# Designing a minibinder against a DUF1902 protein

The target is a DUF1902 domain-containing protein from Burkholderiaceae, possibly just one domain of it: MQMQQGTPFKILDFPDMGVAYYAVWDEDTETYWIYDGADQDTADAVGEAHSVYSAKAIAKEAAEALMS

The starting binder has 94 residues: SRRRRLVARQLLRIAVRILRRGGADKAEVRRTRDEMAKALEKLLSDPRFREIKERMLALLRELARTPPDDRRALRAIARKLRRLVEEMKRAAAQ

Here is the predicted structure of the unmutated complex.
């Protein structure tokens, strides 16, 4: 029933741009969902990963695509 | 255009944030987001995509330096966003 139970934590931050990426652990799928903000009202994430290291890599990819 | 799709998703979330901080109601947020999403889909291969991205990032930087209680300034940023969405719609129609 519960979709995303974990508290979002900031995995990558660019405060000069007002951009931060958050990861949320979903126990049901054993997945980190990566978001481009703390607000998880949208259905779309920027990516998913099964480890915190991969989650940071996904966030970095999203940030590089946006900012390059 | 997989990279550009990733950017487009992020731009849509930025747009929603700007609209909400500027006081738009839920219906306006949804309408503007949907219009922007349709335009972005057609612009993924357009050389103007990079310019649109840079203009969105400029609005985000403006938002980041705007006090959250400065409602007049937040509304002005949202108006700039709405004008950009109209330009995107015109570009997508060409």
């Amino acid at each position: 029933m519960q979709m995303q139970q974990g508290t979002p934590f900031k995995i990558l931050d660019f405060p000069d741009m007002g951009v931060a990426y958050y990861a949320v652990w979903d126990e049901d799928t054993e997945t980190y969902w990566i978001y481009d903000g703390a607000d998880q009202d949208t259905a779309d994430a920027v990516g998913e990963a099964h480890s915190v290291y991969s989650a940071k890599a996904i966030a970095k990819e999203a940030a590089e695509a946006l900012m390059s | 255009s997989r990279r550009r799709r990733l950017v487009a998703r992020q731009l849509l979330r930025i747009a929603v944030r700007i609209l909400r901080r500027g006081g738009a109601d839920k219906a306006e947020v949804r309408r503007t987001r949907d219009e922007m999403a349709k335009a972005l889909e057609k612009l993924l291969s357009d050389p103007r995509f990079r310019e649109i991205k840079e203009r969105m990032l400029a609005l985000l930087r403006e938002l980041a330096r705007t006090p959250p209680d400065d409602r007049r300034a937040l509304r002005a940023i949202a108006r700039k966003l709405r004008r950009l969405v109209e330009e995107m719609k015109r570009a997508a129609a060409q």

The site spans the target's last helix (E61 to M67), its terminal S68, a patch around M17 and Y21, and an acidic stretch from D36 to V46. The binder meets it with helices 1 and 3. All structures and binding effects here come from computation, not experiment.

Each trial changes the binder and is judged against the best design so far, which is replaced only when a variant does better.

## Helix 3 and the end of the target chain

### Trial 1

Problem: Is E54Q predicted to help binding, hinder it, or neither?

Solution: Neither, really. Binder E54, on helix 3, has no lasting contact with the target, and glutamine only grazes target S68. The charge probably matters little this far out, and E54 stays.

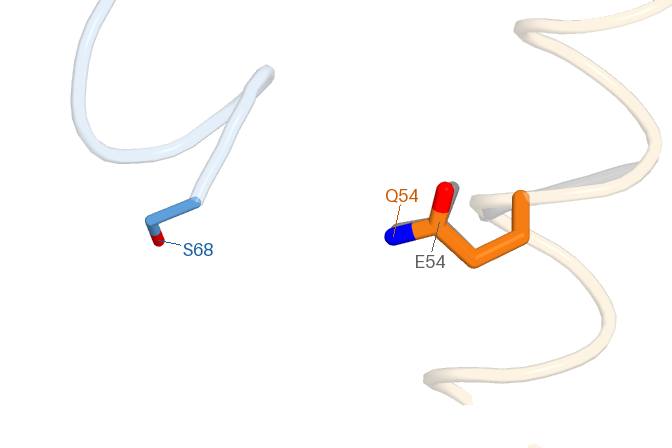
E54Q beside target S68, with the old side chain gray, the new one orange and target residues blue, as in every close-up. Only one of the repeated predictions is pictured each time, with dashes for its possible hydrogen bonds; the text follows the consensus of the predictions, so the two can differ.

### Trial 2

Problem: Where is V16M+L57K expected to land relative to the best design so far?

Solution: Above it, and both changes are kept. On helix 3, binder L57 rests against target M17 and L66. Lysine lies along M17 and M67 and hydrogen-bonds to the M67 backbone. Its greasy stem and charged tip may suit a helix end, where carbonyls lack partners. Binder position 16, on helix 1, makes no steady contact either way, but neither change is tested alone.

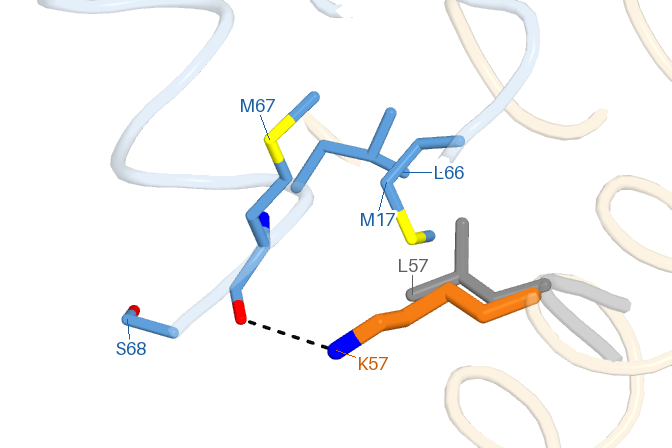
L57K with target M17, L66, M67 and S68.

## Helix 1 and the rim of the site

### Trial 3

Problem: What is the expected affinity change for Q10L?

Solution: A large decrease. Binder Q10, on helix 1, hydrogen-bonds to target Y21 and the A62 backbone while nestling against D36 and A62. Leucine is similar in size but cannot form such bonds, which may be why the variant finds no reliable placement on the target. Q10 stays.

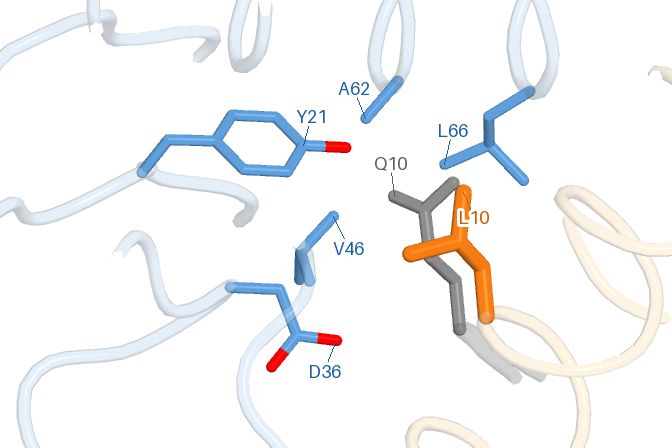
Q10L with target Y21, D36, V46, A62 and L66.

### Trial 4

Problem: Suppose L6K+V7A were present. Would predicted binding be poorer?

Solution: Yes, and the pair is dropped. Early in helix 1, binder L6 sits against target V46, E61 and A62. Lysine forms a salt bridge with E61 and touches A65, but leaves V46 and A62. Binder position 7 touches A65 as either valine or alanine. Lost nonpolar packing is a plausible cause, though the changes cannot be separated.

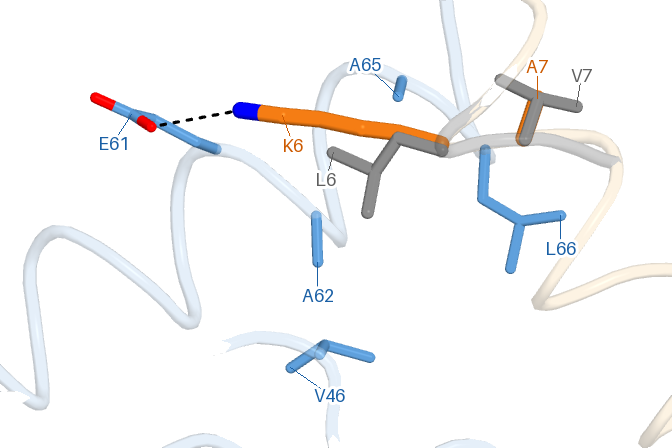
L6K+V7A with target V46, E61, A62, A65 and L66.

### Trial 5

Problem: What is the computed verdict on R9M: a help, a hindrance, or neither?

Solution: Neither, so it is not kept. Binder R9, on helix 1, hydrogen-bonds to the backbone of target A45. Methionine merely brushes D36, D44, A45 and V46, while binder R33 gains a salt bridge with D44. The original bond appears dispensable, or else compensated.

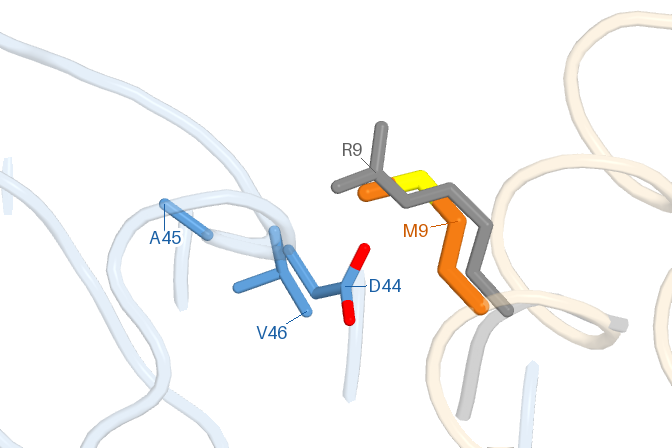
R9M with target D44, A45 and V46.

### Trial 6

Problem: Where does R50H fall in the predictions, compared with the best design so far?

Solution: On par. Binder R50, on helix 3, hydrogen-bonds to the backbone of target S68, which the shorter histidine hardly reaches. An exposed bond at a chain end may be worth little, since water can replace it. R50 stays.

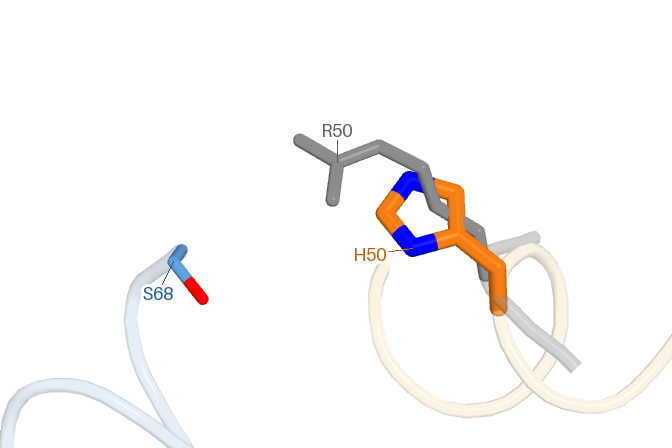
R50H beside target S68.

### Trial 7

Problem: How is affinity expected to change with R9V?

Solution: It increases, and V9 is carried forward. The binder gives up arginine's hydrogen bond to the target A45 backbone, and valine settles against D44. Since methionine brings no gain here, greasiness alone seems insufficient. A compact side chain may fit this spot better than a long, flexible one.

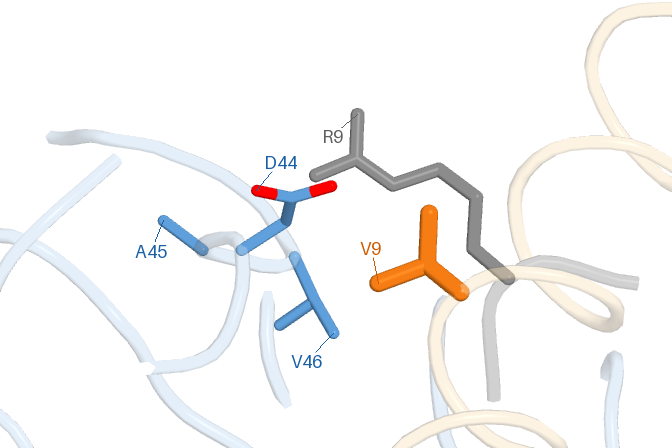
R9V with target D44, A45 and V46.

### Trial 8

Problem: Suppose the binder carried R13V+I14Q. Would it be a poorer binder in the model?

Solution: Yes, far poorer, and the pair is discarded. On helix 1, binder R13 forms a salt bridge with target D36 and lies against G37 and A43, while I14 touches L66. The variant has no dependable docked position. Valine offers the aspartate no polar partner, and glutamine puts a polar group beside a leucine; either or both could be responsible.

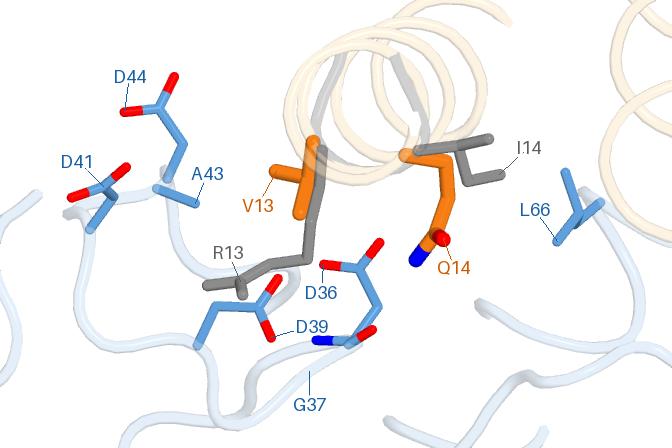
R13V+I14Q, laid onto the earlier design's pose, with target D36, G37, A43, D44 and L66.

## Helix 3 and the target's backbone

### Trial 9

Problem: Would you expect K53L to help binding, hinder it, or neither?

Solution: It is a predicted hindrance. Binder K53, on helix 3, hydrogen-bonds to the backbone of target A65 and S68. Leucine has no donor in its side chain and only skims L66. Binder R50 picks up a bond to S68, apparently without making up the loss. K53 stays.

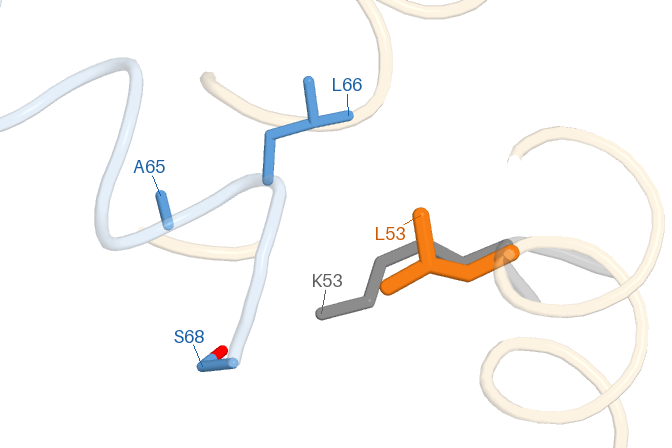
K53L with target A65, L66 and S68.

### Trial 10

Problem: Where is K53A expected to land against the best design so far?

Solution: Below it, so it is not kept. Alanine makes no lasting target contact, and binder K57 shifts from target M67 to the L66 backbone. With both a bulky and a small nonpolar residue falling short, lysine's reach and hydrogen-bonding tip are probably what count.

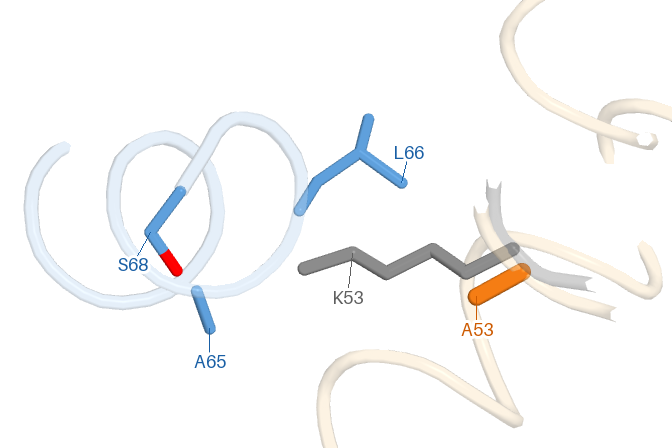
K53A with target A65, L66 and S68.

## Helix 1 across the center of the site

### Trial 11

Problem: What affinity change is predicted for L6N?

Solution: A large decrease, so L6 stays. The binder's leucine covers target V46, E61, A62 and A65. Asparagine trades that packing for a hydrogen bond to the V46 backbone. Binder R2 also loses its salt bridge with target E61, and V9 its contact with D44. A small polar group seems a poor cover for this largely nonpolar patch.

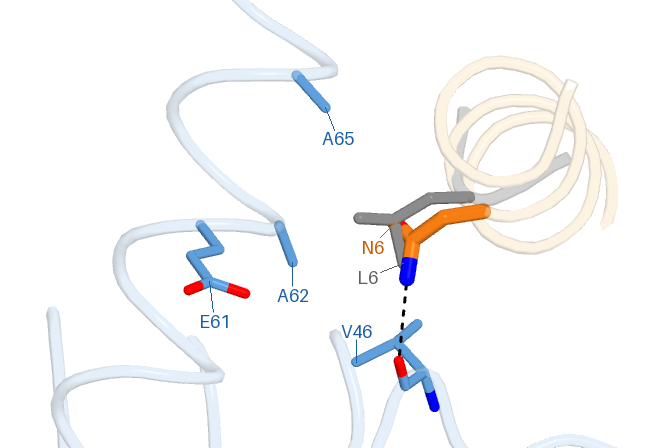
L6N with target V46, E61, A62 and A65.

### Trial 12

Problem: Suppose Q10L were made now, with V9 in place. Would modelled binding be poorer?

Solution: Yes, much poorer, and it is set aside. Binder Q10 still bonds to target Y21 and the A62 backbone, and also touches V46. With leucine, the binder's position is again uncertain, so the neighboring valine does not appear to ease the need for the amide.

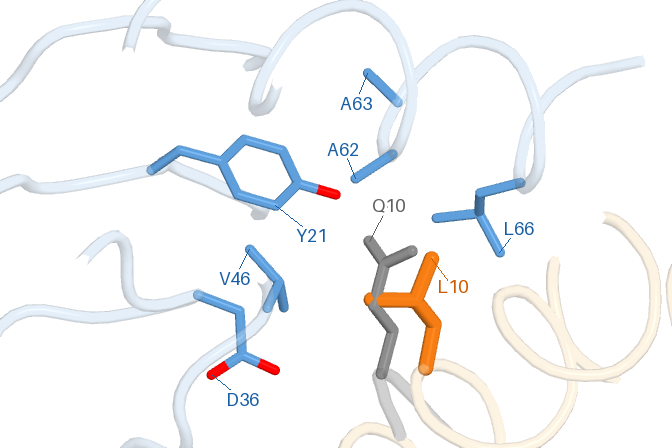
Q10L with target Y21, D36, V46 and A62.

### Trial 13

Problem: In the predictions, is L6R a help, a hindrance, or neither?

Solution: A major hindrance, and it is dropped. Arginine bonds to the target V46 backbone, pairs with E61 and touches A62, but loses leucine's packing against V46 and A65. Binder R2 loses its own bridge to E61, so that pairing is only relocated. As with lysine and asparagine, polar contacts seem unable to replace leucine's fit.

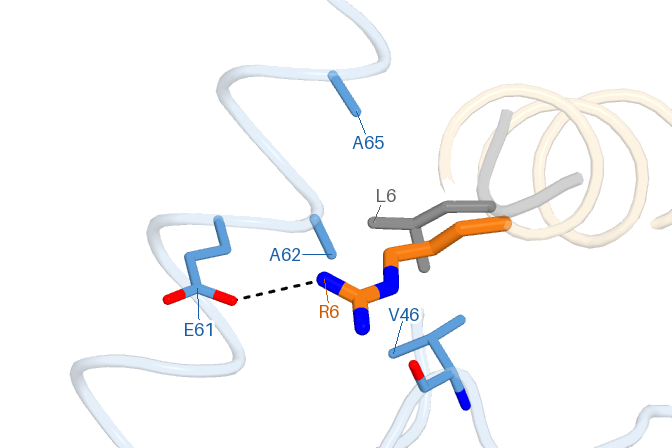
L6R with target V46, E61, A62 and A65.

### Trial 14

Problem: Where do the calculations place R13N relative to the best design so far?

Solution: Above it, and N13 is carried forward. Asparagine replaces the binder's salt bridge to target D36 with a hydrogen bond, still touches A43, and adds a bond to the D44 backbone. Binder V9 now reaches target V46, although binder R17 and L60 lose contact with G18 and V19, respectively. A short polar side chain may fit this loop more closely than arginine.

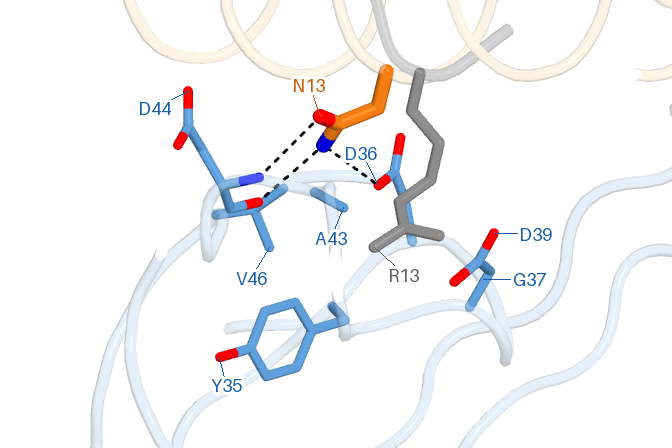
R13N with target D36, G37, A43, D44 and V46.

### Trial 15

Problem: What is the expected effect of Q10K+R20I on affinity?

Solution: A steep decrease, with no trustworthy binding arrangement; neither change is kept. Lysine cannot both donate and accept hydrogen bonds as binder Q10 can near target Y21 and A62. Farther along helix 1, isoleucine cannot reproduce binder R20's salt bridge with target D39 or its hydrogen bond to T42. The blame cannot be divided.

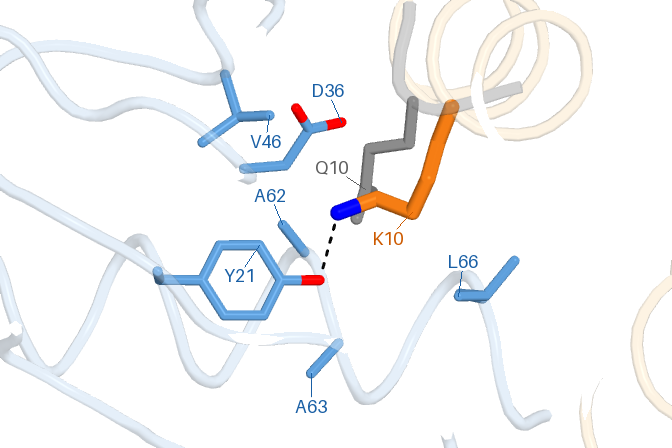
Q10K with target Y21, D36, V46 and A62.

### Trial 16

Problem: Suppose Q10L were added to the design containing N13. Would predicted binding suffer?

Solution: Yes, greatly, so Q10 stays. This time leucine has a modelled position, against target D36, V46 and A62, just as glutamine does. The bonds to Y21 and the A62 backbone are missing, and binder I14 loses contact with target L66. Filling the space without satisfying its polar groups appears inadequate.

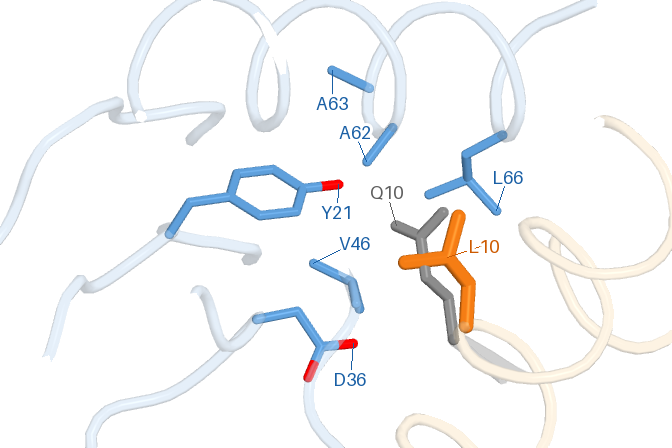
Q10L with target Y21, D36, V46, A62 and L66.

## Helix 3 and the acidic loop

### Trial 17

Problem: What is your forecast for R50N: a help to binding, a hindrance, or neither?

Solution: Neither, by the computation. Binder R50 now only grazes target S68, and asparagine has no steady contact. Together with the histidine result, this suggests the position contributes little. R50 stays.

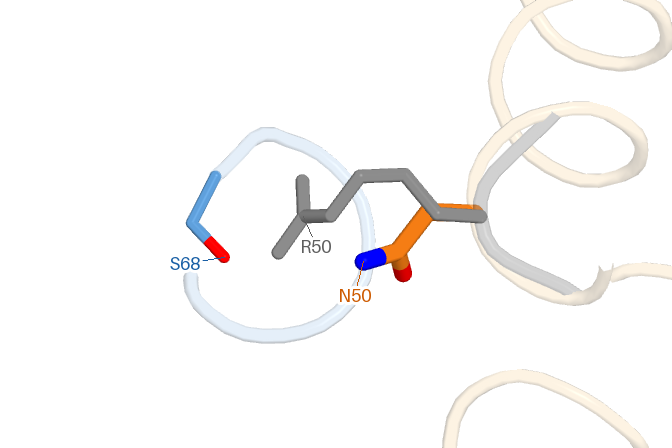
R50N beside target S68.

### Trial 18

Problem: Where is L60M+I77A predicted to land relative to the best design so far?

Solution: Above it, and both changes are kept. On helix 3, binder L60 touches target M17; the longer, more flexible methionine reaches V19 too, plausibly covering more nonpolar surface. Binder position 77, on helix 4, has no lasting target contact before or after. Around target L66, binder V7 and Q10 gain contact while I14 and K57 lose it. Neither change can be credited alone.

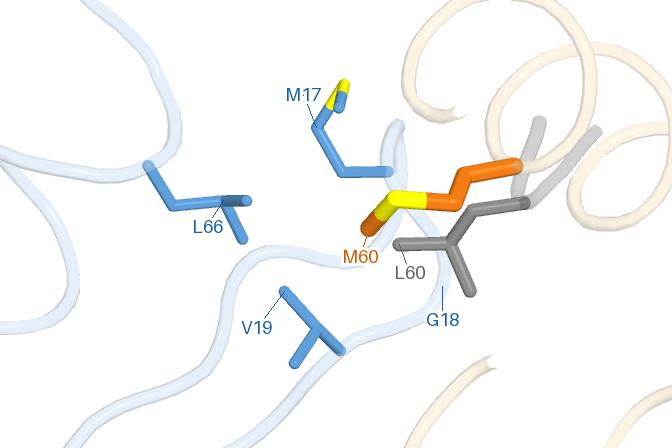
L60M with target M17, G18, V19 and L66.

### Trial 19

Problem: What affinity change is expected for N13R?

Solution: A decrease, so N13 stays. Arginine forms salt bridges with target D36 and D39, bonds to the D39 backbone and touches Y35. However, it gives up asparagine's contact with A43 and bond to the D44 backbone, and binder V9 loses target V46. This mirrors R13N and suggests that close fit matters more here than charge.

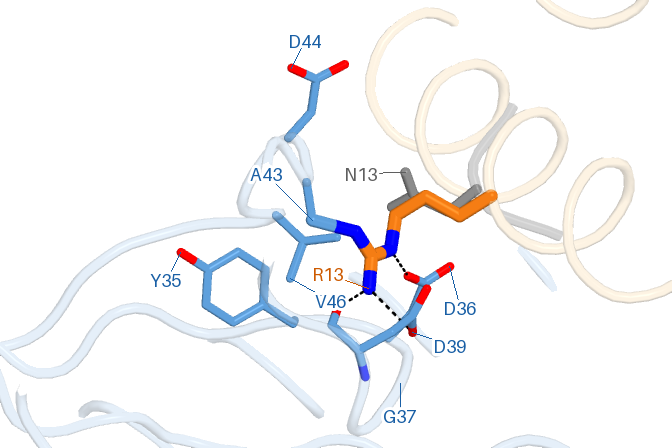
N13R with target Y35, D36, D39, A43 and D44.

## The whole interface

The best design overall comes from trial 18 and carries R9V+R13N+V16M+L57K+L60M+I77A. It is predicted to bind far better than the start, with a confidently modelled interface.

Its sequence is: SRRRRLVAVQLLNIAMRILRRGGADKAEVRRTRDEMAKALEKLLSDPRFREIKERMKALMRELARTPPDDRRALRAAARKLRRLVEEMKRAAAQ

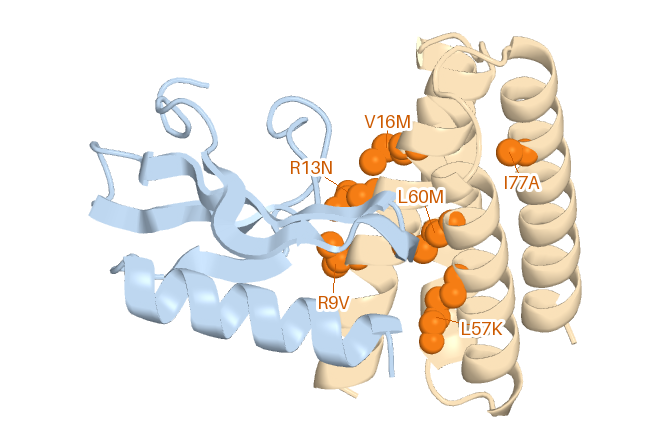
The final complex, with the target pale blue, the binder pale orange and side chains that differ from the start as orange spheres.

## What this target wants

On binder helix 1, the predictions favor leucine at 6 over target V46 and A62, and glutamine at 10 bonding to target Y21 and the A62 backbone. They prefer compact valine at 9 and short, polar asparagine at 13, facing target D36 and D44. Binder R17 and R20 pair with the target's acidic loop, though neither is tested alone.

On helix 3, they favor lysine at 53, bonding to the backbone at the target's C-terminal end. Binder K57 near target M67 and M60 against target M17 and V19 also appear suitable, but each arrives with a second change. Positions 50 and 54 tolerate the substitutions tried.

The predictions argue against polar or charged residues at binder position 6, leucine at 10, arginine at 13 and nonpolar residues at 53. Although the site is acidic, an extra salt bridge is not expected to help when it costs a close fit.